Target, a DUF3240 domain-containing protein from Pseudomonadota: MPDVLLTLIMPDDIAQHVEDLLLSRPDLVPGFTVSAAEGHGSVVPLVEDTELVAGHAPRTVIRTVGPETAKREVLALIKREMPNANVFYWLIPIIEAKHI

Starting binder, an antibody Fv: VH: EVQLQQSGPELVKPGASVKISCKASGYTSTSSLMNWVKQSHGKSLEWIGDIFPNSGKTSYNQKFKARATLTVDKSSSTAYMELRSLTSEDSAVYYCVKEVYNRKYGETDFVWGTGTTVTVSS VL: DIVMTQSPASLAVSLGQRATISCRASKSLELLDVNLLHWYQQKPGQPPKLLIYLASNLASGVPVRFSGSGSGTDFTLNIHPVEEEDVATYYCQHTLEYPLTFGSGTKLEIK

The predicted pose of the binder on its target:
């Protein structure tokens, strides 16, 4: 069954809400990882005055692997629960993800 | 296989309240989101709201928001819907509904409860 | 609120023929290449049962004579060939945004 990597990028102030949504659907997302990042560019827009001057902002990155259908259902859930949230995503097909 | 068993029929008077239970069991009974739906005399279906059992977070259809309360008891895997200030317009069958993703088969299902008939009579 | 318009309200179809049921949404139900539209069958005295999810995917245990198609705002449920056991009311529903809404239903009868 083909799996994908779902990557979500968002401002730090909404990250906990997104994490709570993921935790509420362990059938869709049995696990995910969270990391800090520095966002440059316009895909997650800069909105604070200090961000606009600096040209970048702190961001939260969430990554989860699983069936594409489950990850697209996650995206639909986020959009429904947080319709105005500033979240950017991409999907990458993966060759293999296993436990050694 | 998820199964949703609802409480039995209710006969109530106008102005009263009713509290309906929905007990989840089966393979994905830990799935968190539970919906509630009203069906008036076997015709129109109306979404009442949903609840995330883990956090207790609720969303309501504005039509029902003032009179409906959704709760869960995680220890018993039981969701509840209370509807207050009943009128004859509330006579209906009420369903709990859970969206479930079956990871084994890669399939989505919407599992419906057995239904609870509420009759509001003067 | 997204208005879900089903047509016809009822139809009568001969055994073995094709039944076609339409559902139109007041707003596109497409999100991120997925159409968040589902079809249910409800027989008298029973809860609704999922037939089709995400516009075109057959639910587990549903016969292949059921099929769904369409995208955006216009969706179709087809039953071919129609059998005695298909006498029921059929509903579409979206799960795009709150509130979740249903079509008004289509009653299928055998003529």
């Amino acid at each position: 069954m083909p799996d994908v990597l779902l990557t979500l990028i968002m401002p730090d102030d909404i990250a906990q809400h997104v994490e709570d949504l993921l935790l509420s659907r362990p059938d869709l997302v049995p696990g995910f990882t969270v990391s800090a990042a520095e966002g440059h560019g316009s895909v997650v827009p800069l909105v604070e005055d200090t961000e606009l001057v600096a040209g970048h902002a702190p961001r939260t990155v969430i990554r989860t692997v699983g069936p594409e259908t489950a990850k697209r259902e996650v995206l639909a859930l986020i959009k429904r629960e947080m319709p105005n949230a500033n979240v950017f995503y991409w999907l990458i097909p993966i060759i293999e993800a296993k436990h050694i | 296989e998820v199964q949703l068993q609802q409480s039995g029929p209710e006969l109530v008077k106008p102005g009263a309240s009713v509290k309906i239970s929905c007990k989840a069991s089966g393979y994905t009974s830990t799935s968190s989101l539970m919906n509630w739906v009203k069906q008036s005399h076997g015709k129109s279906l109306e979404w009442i709201g949903d609840i995330f059992p883990n956090s207790g977070k609720t969303s309501y259809n504005q039509k029902f928001k003032a009179r409906a309360t959704l709760t869960v008891d995680k220890s018993s895997s039981t969701a509840y819907m209370e509807l207050r200030s009943l009128t004859s317009e509330d006579s209906a069958v009420y369903y709990c509904v859970k969206e479930v993703y079956n990871r084994k088969y890669g399939e989505t299902d919407f599992v419906w409860g057995t239904g609870t008939t509420v009759t509001v009579s003067s | 609120d997204i208005v879900m318009t089903q047509s016809p309200a009822s139809l009568a179809v001969s055994l073995g023929q094709r039944a076609t049921i339409s559902c139109r949404a007041s707003k596109s139900l497409e999100l991120l290449d997925v159409n968040l539209l589902h079809w249910y069958q409800q027989k008298p005295g029973q809860p609704p049962k999922l037939l089709i999810y995400l516009a075109s995917n057959l639910a587990s245990g549903v016969p292949v004579r059921f099929s769904g198609s369409g995208s955006g705002t216009d969706f179709t449920l087809n039953i071919h060939p129609v059998e005695e056991e298909d006498v029921a009311t059929y509903y579409c529903q979206h799960t795009l945004e709150y509130p979740l809404t249903f079509g008004s239903g289509t009653k299928l009868e055998i003529k």

The site spanned a helical stretch from T69 to E81, another carrying L21 to S24, the loop from R25 to P30, and the strand residues P67 and Y89. It mixed leucines and alanines with charges of both signs, including R72, E73, R80 and E81.

Binder residues carry H: for the heavy chain or L: for the light, target residues have no prefix, and numbering runs sequentially along each chain. All structures and binding effects were computed, not measured. Each round was compared with the working design, the best up to that point.

## Round 1: H:R103N

According to the prediction, H:R103N made the binder far worse at holding the target. The arginine, in CDR-H3, had rested against D27 and P30 in the target's loop. The variant could not be placed reliably, so its contacts were unknown. Asparagine may have been too short to reach that loop. The change was dropped.

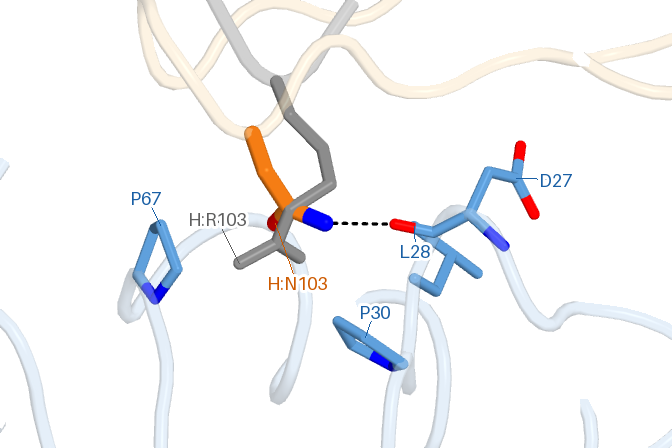
H:R103N near D27, L28, P30 and P67, with the old side chain in gray, the new in orange and target residues in blue. These views use one predicted model apiece and draw its polar contacts as dashes; the discussion ignores those that don't recur across predictions.

## Round 2: L:Y98E

With L:Y98E in place, the working design was predicted to remain much the better binder. This CDR-L3 tyrosine had lain against R80 and E81 and hydrogen-bonded to E81. No dependable complex emerged, but glutamate would have traded a broad ring for a negative charge beside the acidic E81, a plausible source of repulsion.

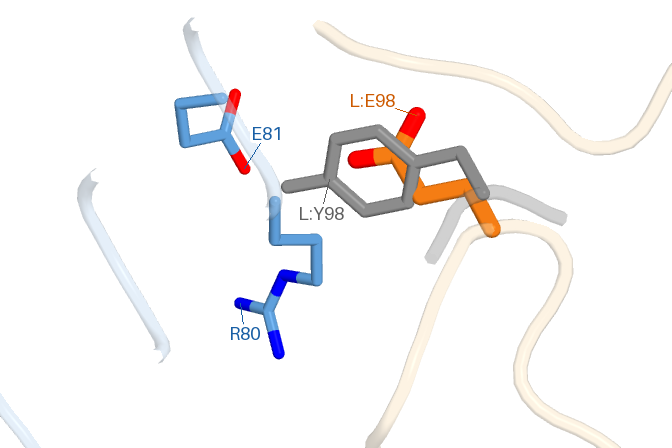
L:Y98E beside R80 and E81.

## Round 3: L:L100R

When L:L100R was introduced, predicted binding weakened sharply. The leucine, also in CDR-L3, had only grazed R80, and the variant's placement was uncertain. A long, positive side chain could have repelled R80 or disturbed the binder's own packing. Leucine stayed.

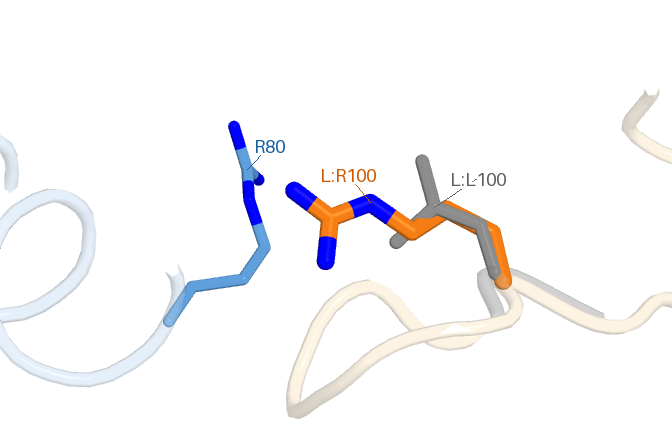
L:L100R near R80, with the variant overlaid on the earlier design's pose.

## Round 4: H:E99Q/H:R103Y

The H:E99Q/H:R103Y variant, modelled with the target, seemed a weaker binder. Glutamine removed a CDR-H3 charge that had sat close to the like-charged E73, while tyrosine replaced the flexible arginine over D27 and P30. Any relief of repulsion was not enough to carry the pair. With no trustworthy pose and two changes at once, the loss could be assigned to neither, and both were discarded.

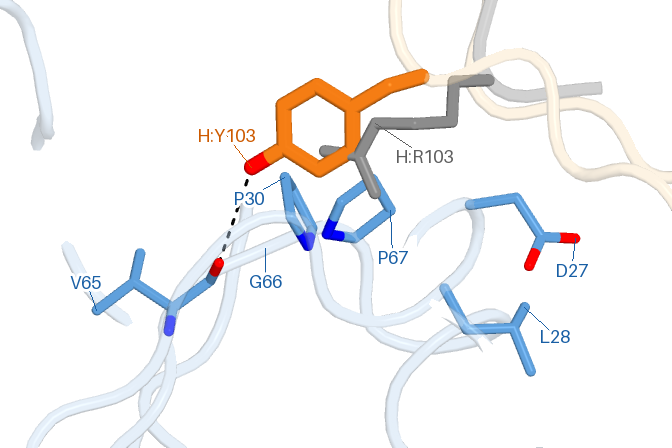
H:R103Y among D27, L28, P30 and P67.

## Round 5: H:Y101F

Put simply, H:Y101F was expected to stick to the target about as tightly as before. The CDR-H3 tyrosine had packed against L28 and A70, with hydrogen bonds to T69 and, through its backbone, to D27. Phenylalanine lost the T69 bond, kept the other contacts and added packing against D27 and P67. Nearby, H:R103 came close to the like-charged K71. The hydroxyl therefore looked dispensable, but removing it gained nothing and tyrosine was retained.

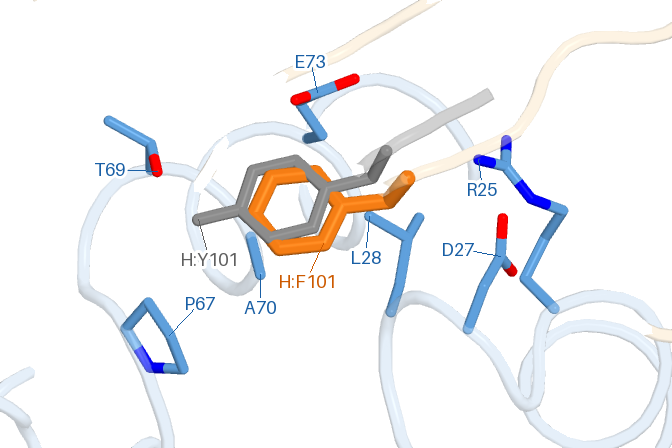
H:Y101F amid D27, L28, P67, T69 and A70.

## Round 6: H:K57S

By the prediction, H:K57S left the binder with a far poorer hold on the target. This CDR-H2 lysine had formed a salt bridge with E81. The variant's pose was unresolved, but serine has neither the reach nor the charge for that pairing. Lysine may also have been offsetting H:D50, an acid close to E81. It was kept.

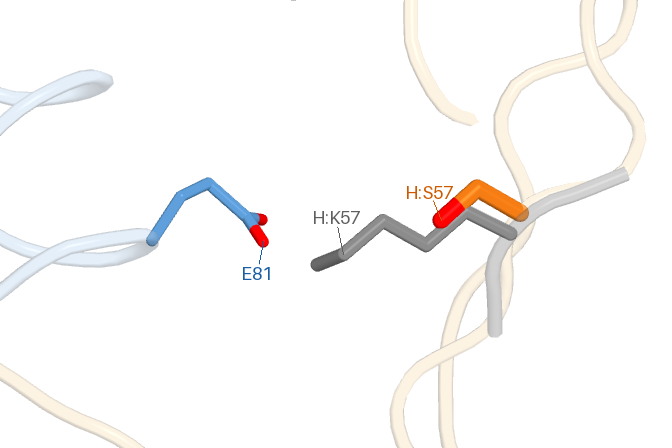
H:K57S near E81, with the variant overlaid on the earlier design's pose.

## Round 7: H:E99K/H:V100Y

Had H:E99K/H:V100Y gone ahead, predicted binding would have fallen far below that of the working design. Lysine reversed the charge near E73, and tyrosine enlarged a CDR-H3 residue that had only brushed D27. Charge reversal looks attractive beside an acid, but this site also carried R25 and R80. The model offered no reliable pose, and the effects of the two changes could not be separated.

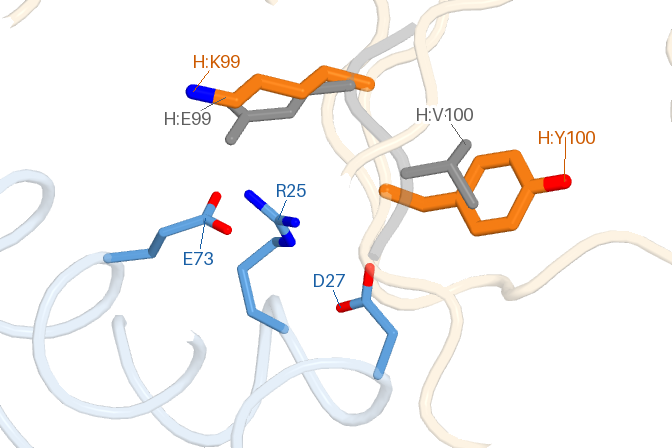
H:E99K/H:V100Y near R25, D27 and E73, with the variant overlaid on the earlier design's pose.

## Round 8: L:L32V

Introducing L:L32V improved predicted binding. In CDR-L1, both leucine and valine packed against L75 and Y89 and made a backbone hydrogen bond to R72, so the contacts did not explain the gain. The shorter, β-branched valine may have fitted this hydrophobic patch more comfortably or steadied the loop. The variant became the working design.

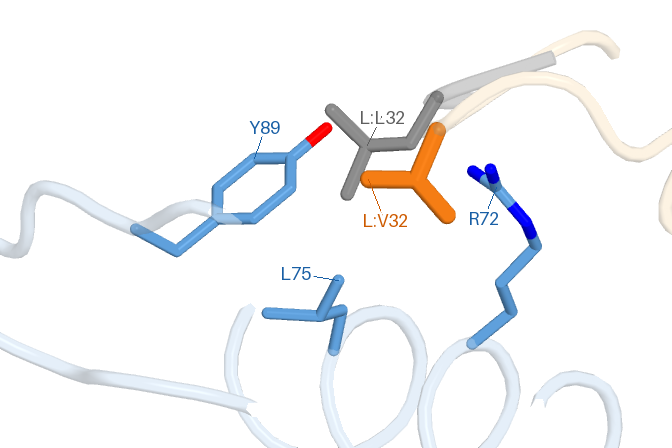
L:L32V against R72, L75 and Y89.

## Round 9: L:Y98L

In the modelled complex, L:Y98L seemed no different as a binder. Tyrosine had been packing against and hydrogen-bonding to both R80 and E81, whereas leucine only packed against R80. Also lost were the H:S32 hydrogen bond to D27, the H:F52 contact with L77 and the H:K57 salt bridge with E81.

The contacts did not account for so level a result. Set beside round 2, it suggested that this position accepted a neutral, bulky side chain much more readily than an acid. Tyrosine remained.

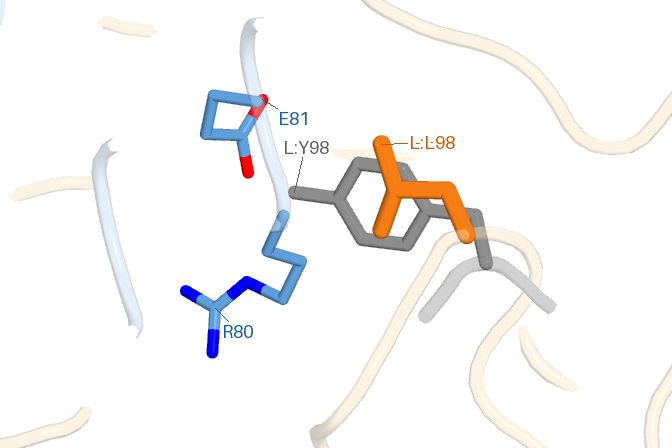
L:Y98L beside R80 and E81.

## Round 10: H:K57L

In short, H:K57L was predicted to stick to the target far less tightly, and it was rejected. Leucine could not replace the salt bridge to E81, and no convincing pose was found. Both a small polar residue and a hydrophobic one had now fared badly here, which pointed to a need for positive charge. Since round 9 had lost the bridge without penalty, the nearby charge may have mattered more than one exact pairing.

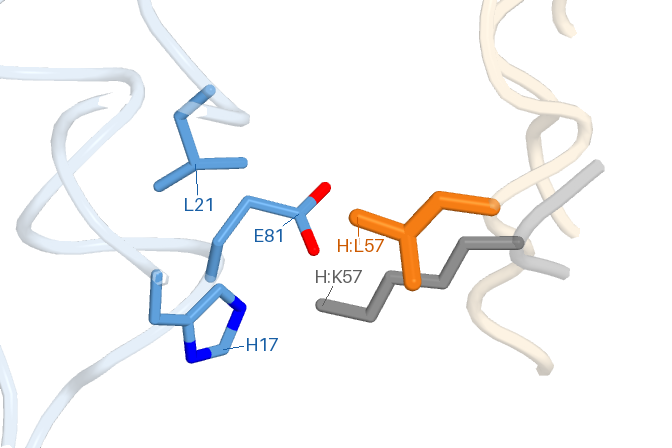
H:K57L near H17, L21 and E81 of the target.

## Round 11: H:S32G

The prediction showed H:S32G making the binder far better at holding the target. The CDR-H1 serine had hydrogen-bonded to D27. Glycine made that link through its backbone instead, and H:V100 came to pack against D27 as well. Removing the side chain probably let the binder settle closer to the target's loop, helped perhaps by glycine's wider range of backbone angles. The change was carried forward.

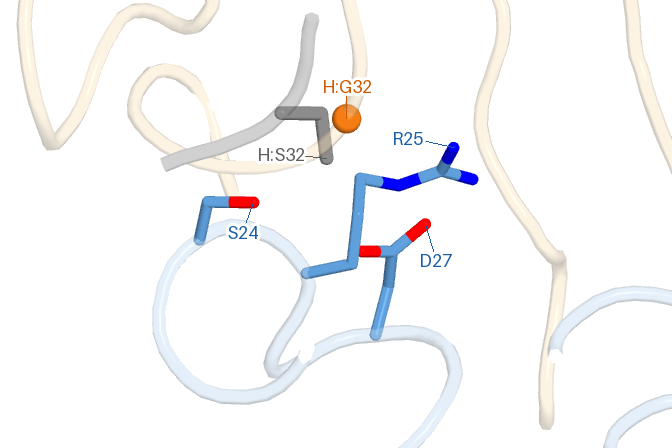
H:S32G beside S24, R25 and D27.

## Round 12: H:N54Y/H:R103Q

With H:N54Y/H:R103Q, the working design was only matched as a predicted binder, and it stayed in place. In CDR-H2, tyrosine extended asparagine's contact with S24 to L23 and P26. Glutamine kept arginine's packing against P30 and added hydrogen bonds to the backbone of D27 and L28. Meanwhile, H:E99 lost a salt bridge it had been making with R80, and H:Y101 stopped packing against D27.

Gains and losses may have cancelled. In this pairing at least, position H:103 did not need a charge, and glutamine may have had the reach that asparagine lacked.

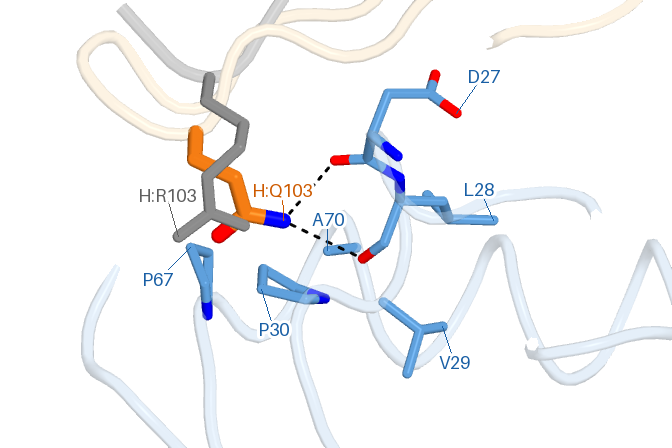
H:R103Q alongside D27, L28, V29 and P30.

## Round 13: L:V32L

When L:V32L was introduced, predicted binding weakened. Leucine again made the same contacts as valine, packing against L75 and Y89 with a backbone hydrogen bond to R72. This reversal of round 8 showed that the preference for valine persisted with H:G32 present, although the contacts still did not reveal why. Valine was kept.

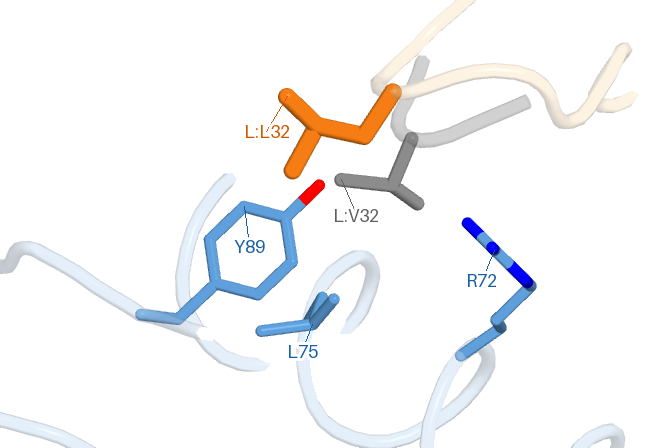
L:V32L against R72, L75 and Y89.

## Round 14: H:Y101D

The H:Y101D variant appeared a far weaker binder in the model and was set aside. Tyrosine had covered D27, L28, T69 and A70 and hydrogen-bonded to D27 and T69, while aspartate merely skimmed P26. The interface shifted too: H:G32 lost D27, H:F52 lost L77 and H:E99 lost R80. A new salt bridge from L:D33 to R72 and packing of L:L54 against E73 did not compensate.

Given that phenylalanine had been tolerated, the ring was probably what mattered. A small acid could not cover the same surface and risked repelling D27.

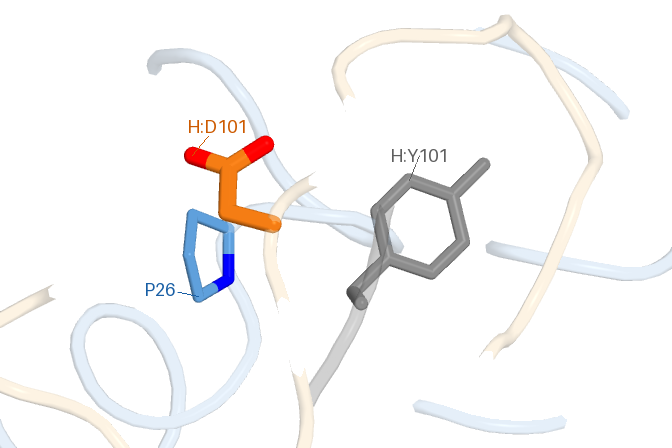
H:Y101D near P26, with the old binder overlaid on the new pose.

## Round 15: L:L100R

Tried on the updated working design, L:L100R was again predicted to stick far less tightly. As in round 3, leucine had made only a glancing contact with R80, and the arginine variant could not be positioned with confidence. The repeat suggested that even a marginal interface position could be sensitive to added charge or length. Leucine was retained.

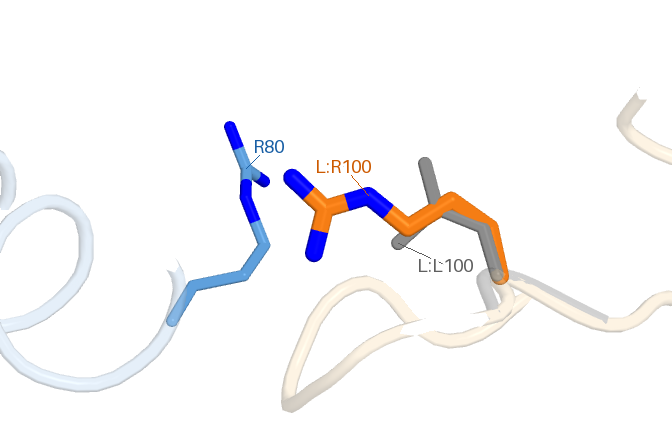
L:L100R close to R80, with the variant overlaid on the earlier design's pose.

## Round 16: L:D33W

According to the prediction, L:D33W loosened the binder's hold on the target. At this CDR-L1 position, both aspartate and tryptophan made only faint contact with R72, so the large ring found little to pack against. H:S55 gained a hydrogen bond to S24, and the contacts gave no clear cause for the decline. Losing a negative charge near R72 may have contributed. The change was not adopted.

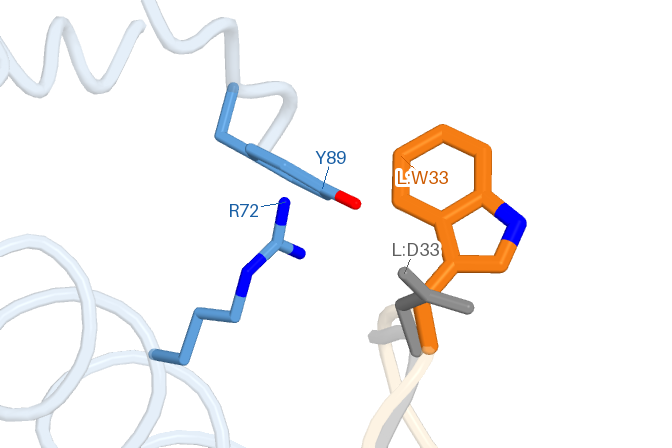
L:D33W near R72 and Y89.

## Round 17: H:V100Y/L:V34L

With H:V100Y/L:V34L, the working design was outperformed as a predicted binder, and both changes were carried forward. In CDR-L1, leucine extended valine's packing against R72 to include E73. In CDR-H3, valine had packed against D27, whereas tyrosine only brushed R25 and D27. H:E99 lost both a salt bridge to R25 and its unfavorable closeness to E73, and H:Y101 ceased packing against D27.

Fuller coverage of the helix and less repulsion were both plausible reasons, but neither change was tested alone. H:V100Y had also been in the poorly performing pair of round 7, so its effect evidently had to be read in context.

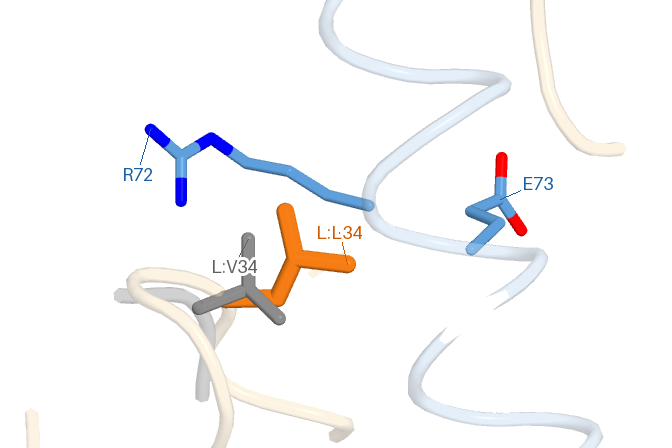
L:V34L against R72 and E73.

## Round 18: L:D33E/L:T95N

When L:D33E/L:T95N was introduced, predicted binding was left essentially unchanged. Aspartate had by now been packing against R72, and the longer glutamate added a salt bridge to it. In CDR-L3, asparagine preserved threonine's hydrogen bond to R80, as suits a contact made through the backbone. H:S31 also gained packing against P26. An exposed salt bridge competes with water, which may be why the pair brought no net benefit. Neither change was kept.

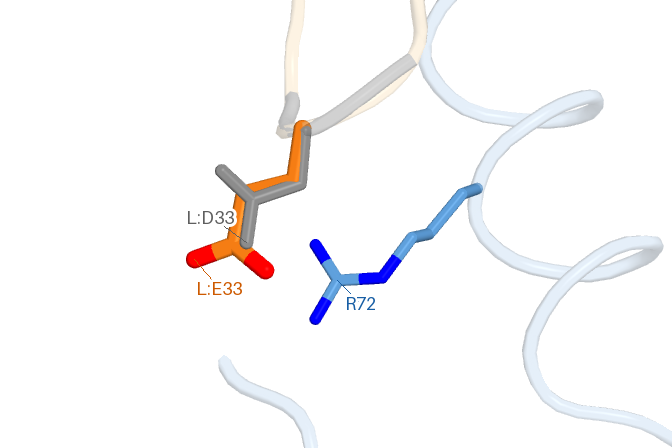
L:D33E beside R72.

## The final design

The overall best came from round 17: VH: EVQLQQSGPELVKPGASVKISCKASGYTSTSGLMNWVKQSHGKSLEWIGDIFPNSGKTSYNQKFKARATLTVDKSSSTAYMELRSLTSEDSAVYYCVKEYYNRKYGETDFVWGTGTTVTVSS VL: DIVMTQSPASLAVSLGQRATISCRASKSLELVDLNLLHWYQQKPGQPPKLLIYLASNLASGVPVRFSGSGSGTDFTLNIHPVEEEDVATYYCQHTLEYPLTFGSGTKLEIK

It carried H:S32G/H:V100Y/L:L32V/L:V34L and was predicted to bind far better than the starting design, with a confidently modelled interface.

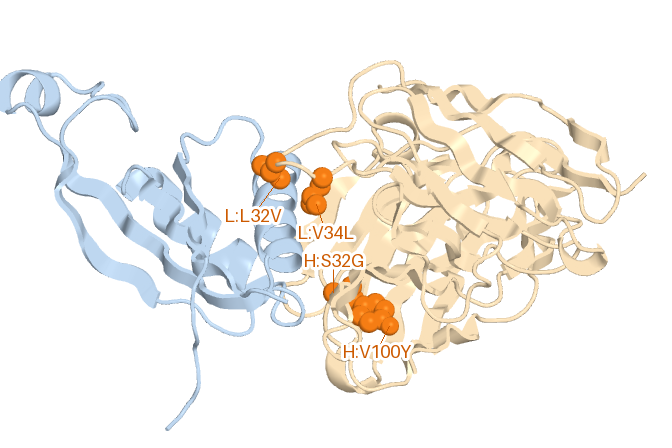
The whole final complex, with the target in pale blue, the binder in pale orange and side chains that differ from the start as orange spheres.

## What the target wanted

Along the target's R25 to P30 loop, the predictions favored glycine at H:32 and an aromatic ring at H:101. Both hydrogen-bonded to D27 through the backbone, and the ring covered L28 and A70. A long, flexible polar residue appeared to suit H:103.

Around R80 and E81, they favored lysine at H:57, tyrosine or leucine at L:98, and keeping leucine at L:100. H:F52 lay across L21, L77 and E81, although it was never varied. H:E99 paired with R80 and was only ever replaced alongside other changes.

Around R72, they favored compact valine at L:32 against L75 and Y89, and an acid at L:33. Leucine at L:34 was supported only together with tyrosine at H:100. The untested L:L31 and L:L36 covered A76, and H:T108 hydrogen-bonded to E73.

The predictions argued against acids at H:101 or L:98, arginine at L:100, asparagine at H:103, tryptophan at L:33 and removing the charge at H:57. Extra contacts did not reliably help, and both single changes that improved predicted binding made a side chain smaller.